Changing an antibody Fv against a Paraburkholderia DUF1488 domain-containing protein

Target sequence: MLINFPSGPAFWTTNRTIAFAAFVDGVEVICELSLEAIEEHFGASRSRRDSMIAAFDRHRSRIEAVAQRVIPQRLAAGRCPLFSRDFY

Starting Fv: VH: QVHLQQSGAELLRPGTSVKMSCKASGYTFTRYSIGWTKQRPGHGLEWIGDINPGKGKTNYNEKFKGKATLTADKSSSTAYMQFSSLTSEDSAIYYCARFRRWSILYGGMDYWGQGTSVTVSS VL: DIILTQDELSNPVTSGESVSISCRSSKSLVDDDGYLRVNWFLQRPGQSPQLLIYLDYAWFSGVSDRFSGSGSGTDFTLEISRVKAEDVGVYYCQQYLEYPLTFGGGTKLEIK

Predicted structure:
């Protein structure tokens, strides 16, 4: 399973997540990082979307490394949720 | 920082042609398609077509096939649209915008040019 | 071709009120992965369109959380809370499920 992450913006969603893209064997997959994970592990202010996106961007390499580990185990229907527990 | 700069307003006679430009900056030009949209007063927005500058692939709305020609120059990061056989119905504002057509997450037209006003005198 | 229908607002809007803008599609906009292939744009007077909401659930960078998208299948709503003077303009929905790409006819927001 070949997993890579394009450079491109991440976005806040109505699911209280930040969405970003991965490619799994060349197929686009939407990763969704929970609000709780951002707040607990990346020091972001929960009240502002720009603050949450900035925290994501600062820590993107770490978030993508976690996503790379989790995708083989959790990918379903083109989606991969990431939770606070994935960042130990 | 992403910017699409379109060419200036055109006043043209019926039966002539026009070629307008859309110069991209602030991103890798070949990674996004450029889409073109027509706006006439009272008619909303109408998609004309798009071009993938990396591969040169074009897609046209059937209504504009034979009318519009889309090209791109990778060396200048510029997309072009040419309209032929102009009529008064071609008087409109024409926008370029970037997007990744088949992407789930990046398929939206996120940055738009300022528009090129075309007026065809009758 | 997929036809998108937008209604006119029935009443003038007072600054500070909330407003709902509807968009109906002639065909379901759900793709094979369950994403709603719909975008919302605002065109302010004399300006280019700007992307607000795409996939009916994600905000483009810098867009206020006063804007919120929702919907299912063929019926989509853009909610605008605490309407401000800067929100004046025409709102378009747009589908990118299939070619030709199509826009709704637009919904004009005015403040009395």
């Amino acid at each position: 399973m070949l997993i890579n992450f394009p450079s491109g913006p991440a976005f806040w969603t109505t699911n209280r997540t930040i969405a970003f893209a991965a490619f799994v064997d060349g197929v686009e997959v939407i990763c969704e990082l929970s609000l709780e994970a951002i707040e607990e592990h990346f020091g972001a202010s929960r009240s502002r979307r720009d603050s949450m996106i900035a925290a994501f961007d600062r820590h993107r390499s770490r978030i993508e490394a976690v996503a790379q580990r989790v995708i083989p185990q959790r990918l379903a229907a083109g989606r991969c949720p990431l939770f606070s527990r994935d960042f130990y | 920082q992403v910017h699409l700069q379109q060419s200036g307003a055109e006043l043209l006679r019926p039966g002539t042609s026009v070629k307008m430009s859309c110069k991209a900056s602030g991103y890798t030009f070949t990674r996004y398609s450029i889409g073109w949209t027509k706006q006439r007063p009272g008619h909303g927005l109408e998609w004309i077509g798009d071009i993938n500058p990396g591969k040169g692939k074009t897609n046209y709305n059937e209504k504009f096939k034979g009318k519009a020609t889309l090209t791109a120059d990778k060396s200048s990061s510029t997309a072009y649209m040419q309209f032929s056989s102009l009529t008064s119905e071609d008087s409109a504002i024409y926008y370029c915008a970037r997007f990744r057509r088949w992407s789930i997450l990046y398929g939206g037209m996120d940055y738009w040019g300022q528009g090129t006003s075309v007026t065809v005198s009758s | 071709d997929i036809i998108l229908t937008q209604d006119e607002l029935s009443n003038p809007v007072t600054s500070g009120e909330s407003v709902s803008i509807s968009c109906r599609s002639s065909k379901s906009l759900v793709d094979d992965d369950g994403y709603l292939r719909v975008n919302w744009f605002l065109q302010r007077p004399g300006q280019s369109p700007q992307l607000l909401i795409y996939l009916d659930y994600a905000w483009f960078s810098g867009v206020s959380d006063r804007f919120s998208g929702s919907g299912s299948g063929t019926d989509f709503t853009l909610e605008i809370s605490r309407v401000k003077a800067e929100d004046v303009g025409v709102y378009y929905c747009q589908q990118y499920l299939e070619y030709p790409l199509t826009f709704g006819g637009g919904t004009k927001l005015e403040i009395k």

The site lay across target strands carrying F11, A19, F20, A21, F23, E28 and I30, and the neighbouring loop from F5 to A10. In the starting design, CDR-H3 sat on these strands, while CDR-L2 lay along target W12 to T14. Binder residues are marked VH or VL and numbered sequentially along each chain, without an antibody numbering scheme. All structures and outcomes here were computed, and none was confirmed by experiment. Each mutant was made from, and compared with, the best design so far, called the working design.

With VH L105F, predicted engagement with the target faded sharply. The CDR-H3 leucine had rested against target F11, A19, F20, A21 and I30, with its backbone hydrogen-bonded to E28. The mutant could not be placed reliably. A rigid ring may have suited this hydrophobic patch less well than a branched aliphatic chain. Leucine stayed.

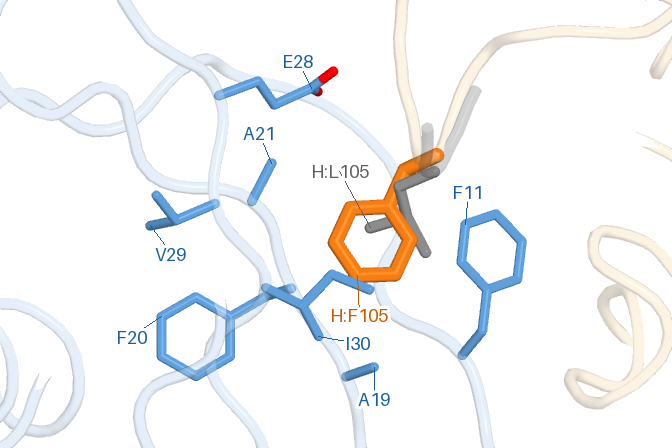
VH L105F is shown by target F11, A19, F20, A21 and I30, with the old side chain gray, the new one orange and the target blue. The close-ups each come from a single predicted structure, whose polar contacts are dashed; only those that persist from model to model count as bonds in the text.

The model estimated that VH Y106S with VL Y54H/F60L diminished binding. VH Y106 in CDR-H3 had covered target G8, P9, F11 and A21 and hydrogen-bonded to the P9 backbone. Framework VL Y54 and CDR-L2 VL F60 had both leaned on target F11. No dependable pose emerged. Thinning the aromatic cover around target F11 was a plausible cause, but no single change could be blamed, and all were dropped.

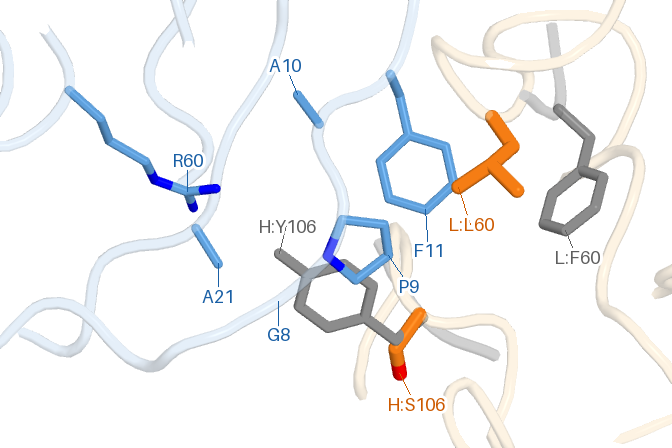
VH Y106S and VL F60L are shown with target G8, P9, F11 and A21.

Once VL G34E was made, the binder was expected to grip about as tightly as the working design. The CDR-L1 glycine had only grazed target R79, and the glutamate only grazed A77. VH Y106 gained a hydrogen bond to the target G8 backbone, without evident benefit. This position seemed too peripheral for the new charge to matter, and glycine was retained.

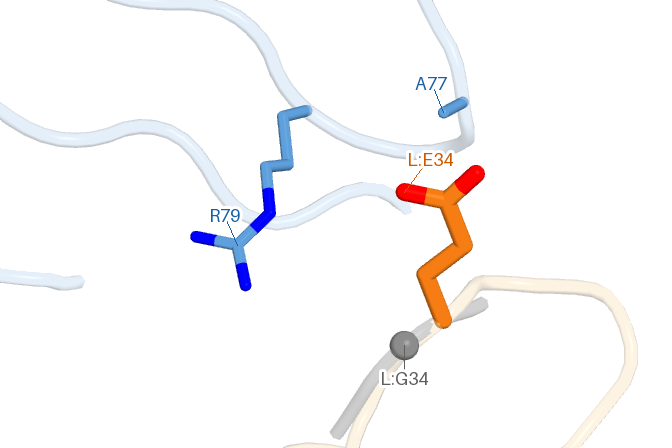
VL G34E is shown beside target A77 and R79.

When VH R100Y/W102E and VL D33L were introduced, predicted binding improved. In CDR-H3, VH R100 had lacked a stable contact, whereas the tyrosine lay against target P6 and F23, both natural partners for an aromatic ring. VH position 102 brushed target E28 before, and F23 and E28 afterward. In CDR-L1, VL position 33 gave up its faint contact with target A77 and R79.

Nearby, VH Y32 gained a hydrogen bond to the target S7 backbone, and VH Y106 reached P6 and traded its backbone partner from P9 to A21. VH I104 lost its packing on target I30, and VL Y57 its bond to E32. The new tyrosine offered the most visible explanation, but its share was never isolated. All three changes entered the working design.

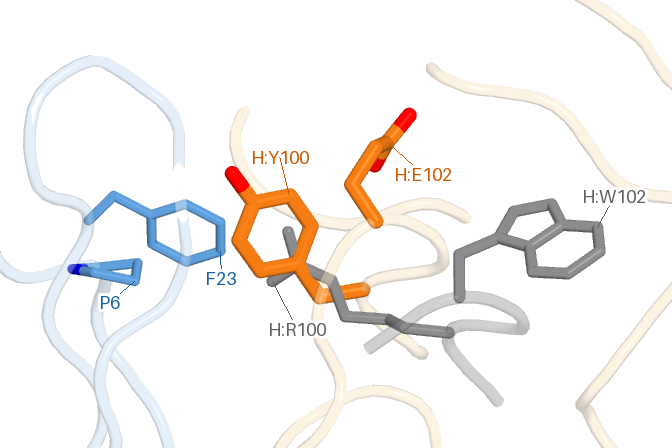
VH R100Y/W102E is shown with target P6 and F23.

The modeled complex suggested that VH Y106R greatly loosened binding. The tyrosine had by now been nestled among target P6, G8, P9, F11, F20 and A21, with hydrogen bonds to the A21 backbone and to R60. The arginine mutant had no trustworthy pose. Arginine probably could not replace the broad ring, and it would bring positive charge near target R60. Tyrosine stayed.

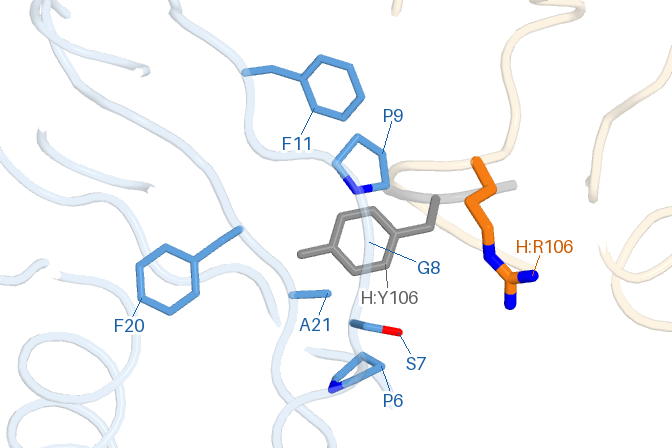
VH Y106R is shown with target P6, G8, P9, F11, F20 and A21.

For VH S103N/L105W/Y106R, predicted engagement fell steeply. These CDR-H3 changes replaced the serine that hydrogen-bonded to target E28, the leucine on the hydrophobic patch and the tyrosine beside it. The model could not settle on a complex. Since VH Y106R had been very damaging alone, little could be learned about the other two changes, and none was kept.

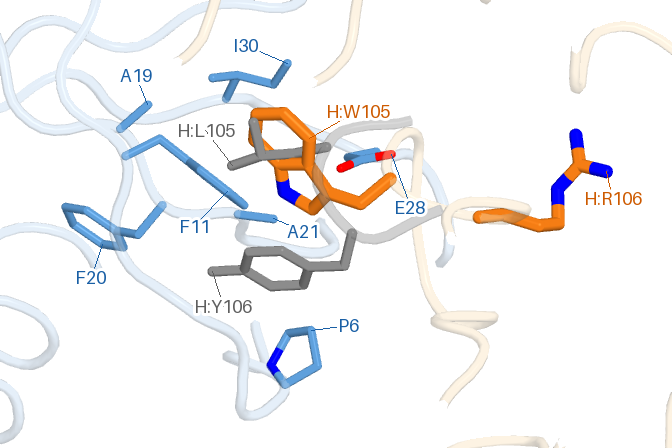
VH L105W/Y106R, laid onto the earlier design's pose, is shown with target P6, F11, A19, F20, A21 and I30.

By the model's estimate, VH Y32L weakened binding. This CDR-H1 tyrosine had both touched target S7 and hydrogen-bonded to its backbone, while leucine kept only the packing. VH R31 gained a bond to the target F5 backbone and VL Y57 regained E32, but VH L105 lost I30 and VL D65 lost R49. The exposed loop backbone appeared to favor a polar partner, which leucine's side chain could not supply. The change was set aside.

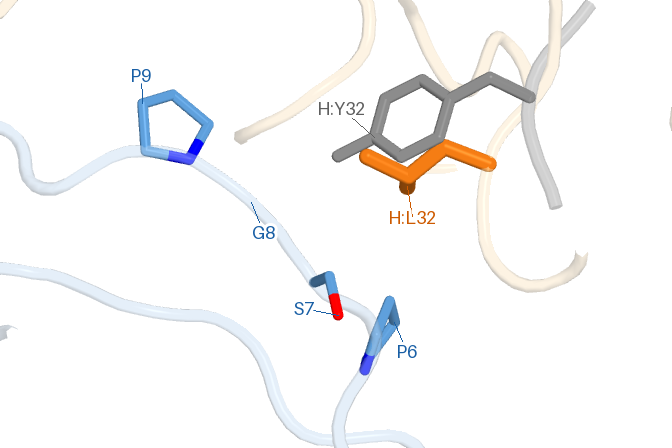
VH Y32L is shown beside target P6, S7, G8 and P9.

With VH L105F made on the updated working design, the expected grip was far looser. Leucine had still held the patch around target F11 and A21, and phenylalanine again left the pose uncertain. The changes adopted nearby had evidently not made the ring acceptable, so leucine remained.

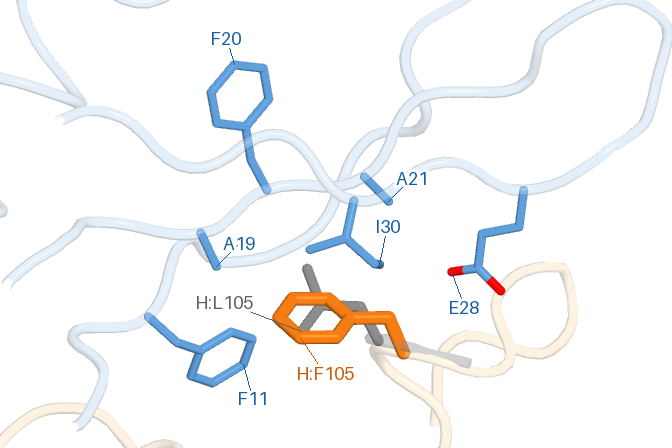
VH L105F is shown with target F11, A19, F20, A21, E28 and I30.

When VH L105H was introduced, binding was predicted to weaken greatly. No reliable arrangement replaced the leucine's contacts. Histidine shared phenylalanine's flat shape and added polar atoms, presumably a poor match for a nonpolar surface. It was discarded.

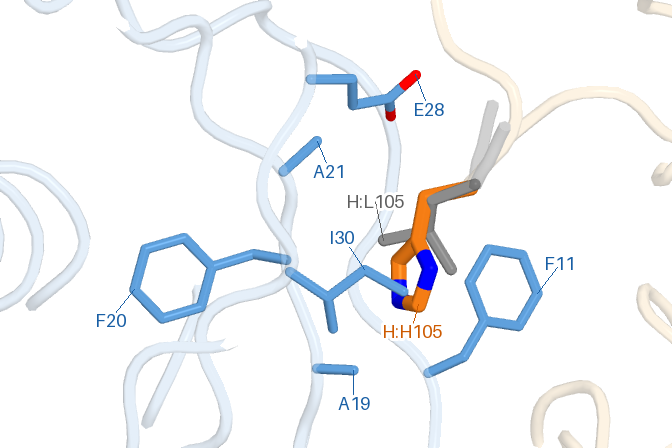
VH L105H is shown with target F11, A19, F20, A21 and I30.

The modeled complex indicated that VL Y35W tightened binding. The CDR-L1 tyrosine had lain against target I30 and R79 and hydrogen-bonded to R79. In this model tryptophan retained only I30. Elsewhere, VH Y32 gained packing on target P6, VH R98 bonded to the S7 backbone, and VL Y57 bonded to E32. A larger ring may have covered target I30 better or shifted the Fv favorably, so a lost hydrogen bond need not mean a net loss. The change joined the working design.

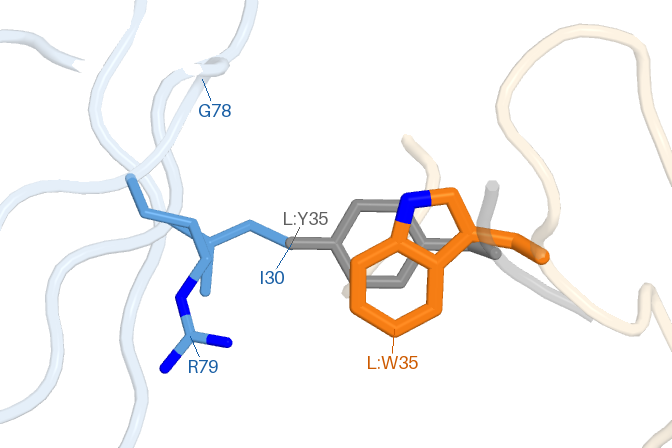
VL Y35W is shown with target I30, G78 and R79.

With VH D110N, predicted engagement declined. Both aspartate and asparagine at this CDR-H3 position packed against target P9, so the contacts did not explain the result. The two are similar in size, which pointed to the negative charge, perhaps as a support for the loop's shape. Aspartate was kept.

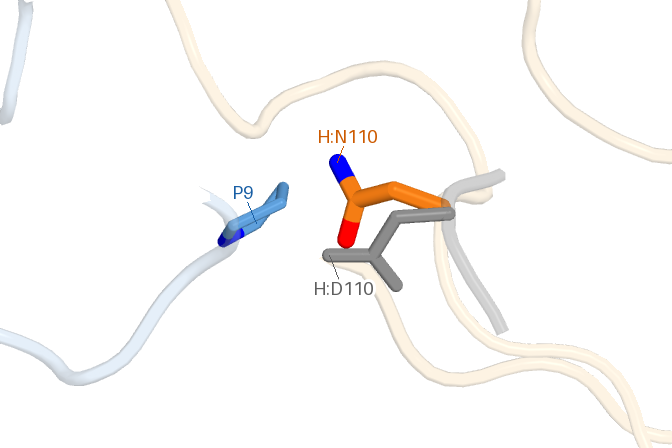
VH D110N is shown next to target P9.

The model estimated that VH L105V sharply reduced binding. Leucine had contacted target F11, A19, F20 and A21, and the valine mutant could not be positioned with confidence. A shorter hydrophobic chain had thus fared as badly as the rings, suggesting that the patch selected for leucine's particular length and shape. Valine was dropped.

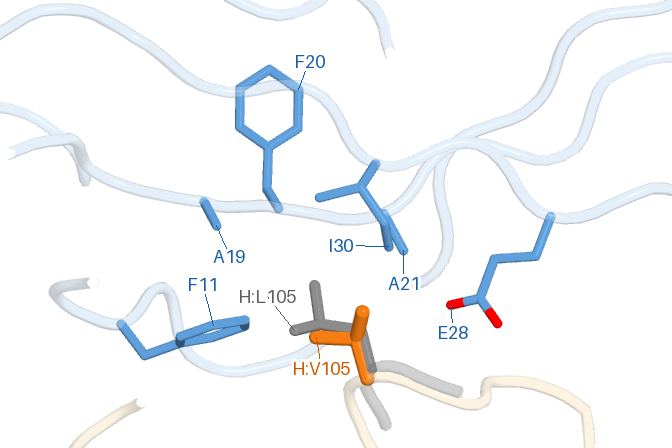
VH L105V is shown with target F11, A19, F20 and A21.

Once VH D110R was made, the binder was expected to hold the target far more loosely. Arginine still touched target P9, but VH Y32 lost its packing on P6 and S7 and its bond to the G8 backbone. Reversing the charge cost more than neutralizing it, consistent with a preference for an acid, although arginine's bulk could also have disturbed the neighbouring tyrosine. Aspartate again stayed.

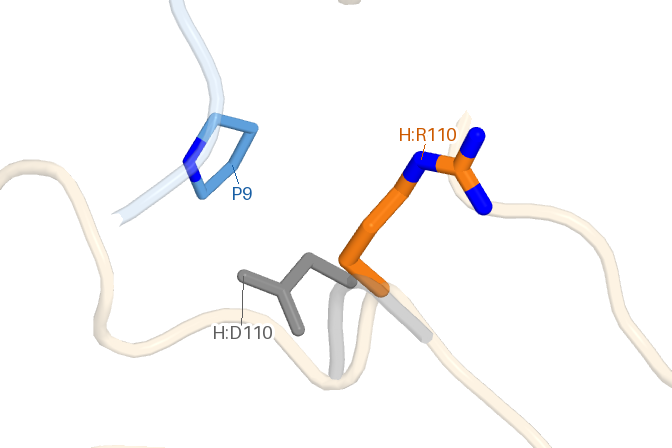
VH D110R is shown next to target P9.

When VL V30L was introduced, predicted binding improved. Neither residue at this CDR-L1 position made a lasting contact with the target, so the contacts gave no explanation. An indirect effect on the loop carrying VL W35 was possible but unproven. Leucine was carried into the working design.

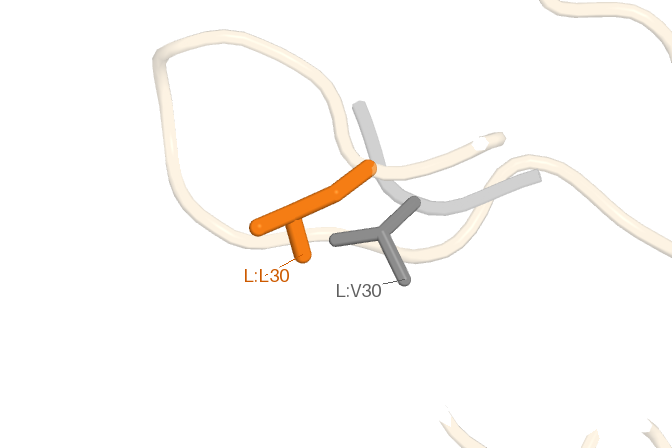
VL V30L is shown, with no target residue close enough to be drawn.

The modeled complex suggested that VH R31K/L105F with VL W59F loosened binding greatly. In CDR-H1, VH R31 had bonded to the target F5 backbone, while lysine merely skimmed S7. VH F105 was placed this time, keeping leucine's contacts and adding target I30. In CDR-L2, VL F59 preserved the backbone bond to target W12 and the packing on W12 to T14, and added R49. However, VH Y100 lost target F23, VH I104 its packing on E28, and VL F60 lost P9. The ring at VH position 105 may have displaced its neighbours, in keeping with its earlier results, but the changes were not separated here. None was adopted.

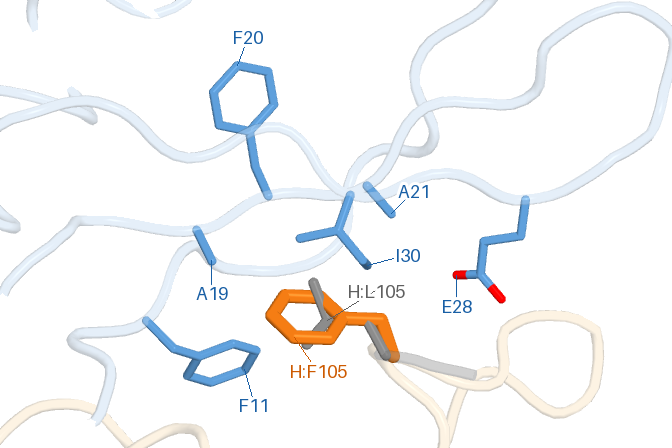
VH L105F is shown with target F11, A19, F20, A21, E28 and I30.

The best design overall carried VH R100Y/W102E and VL V30L/D33L/Y35W. It was predicted to bind far better than the start, with moderate confidence in its interface.

Final Fv: VH: QVHLQQSGAELLRPGTSVKMSCKASGYTFTRYSIGWTKQRPGHGLEWIGDINPGKGKTNYNEKFKGKATLTADKSSSTAYMQFSSLTSEDSAIYYCARFYRESILYGGMDYWGQGTSVTVSS VL: DIILTQDELSNPVTSGESVSISCRSSKSLLDDLGWLRVNWFLQRPGQSPQLLIYLDYAWFSGVSDRFSGSGSGTDFTLEISRVKAEDVGVYYCQQYLEYPLTFGGGTKLEIK

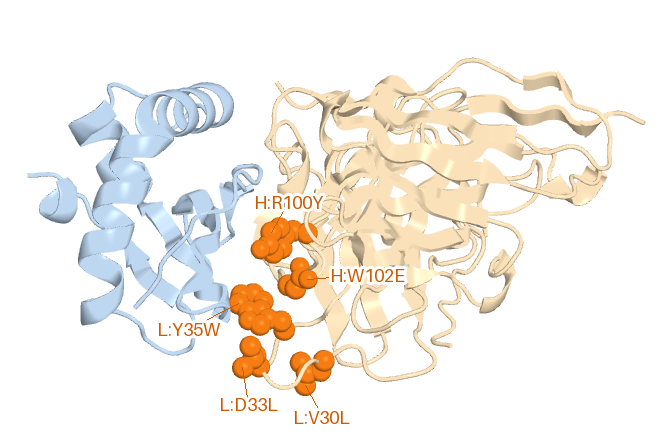
The whole final complex is shown with the target pale blue, the binder pale orange and the side chains that differ from the start as orange spheres.

The predictions favored an interface centred on CDR-H3, with leucine at VH 105 on target F11, A19, F20 and A21, and tyrosine at VH 106 between those strands and the P6 to P9 loop. They also favored a hydrogen-bonding tyrosine at VH 32, aspartate at VH 110, tryptophan at VL 35 over target I30, and leucine at VL 30. Tyrosine at VH 100, facing target P6 and F23, was supported only as part of a group. The final model retained hydrogen bonds from VH 103 to 105 to target E28, and backbone pairing of VL Y57 and W59 with target T14 and W12, though these bonds were not tested alone. The predictions argued against rings or a shorter chain at VH 105, arginine at VH 106, leucine at VH 32, removing or reversing the charge at VH 110, and thinning several aromatics around target F11 at once.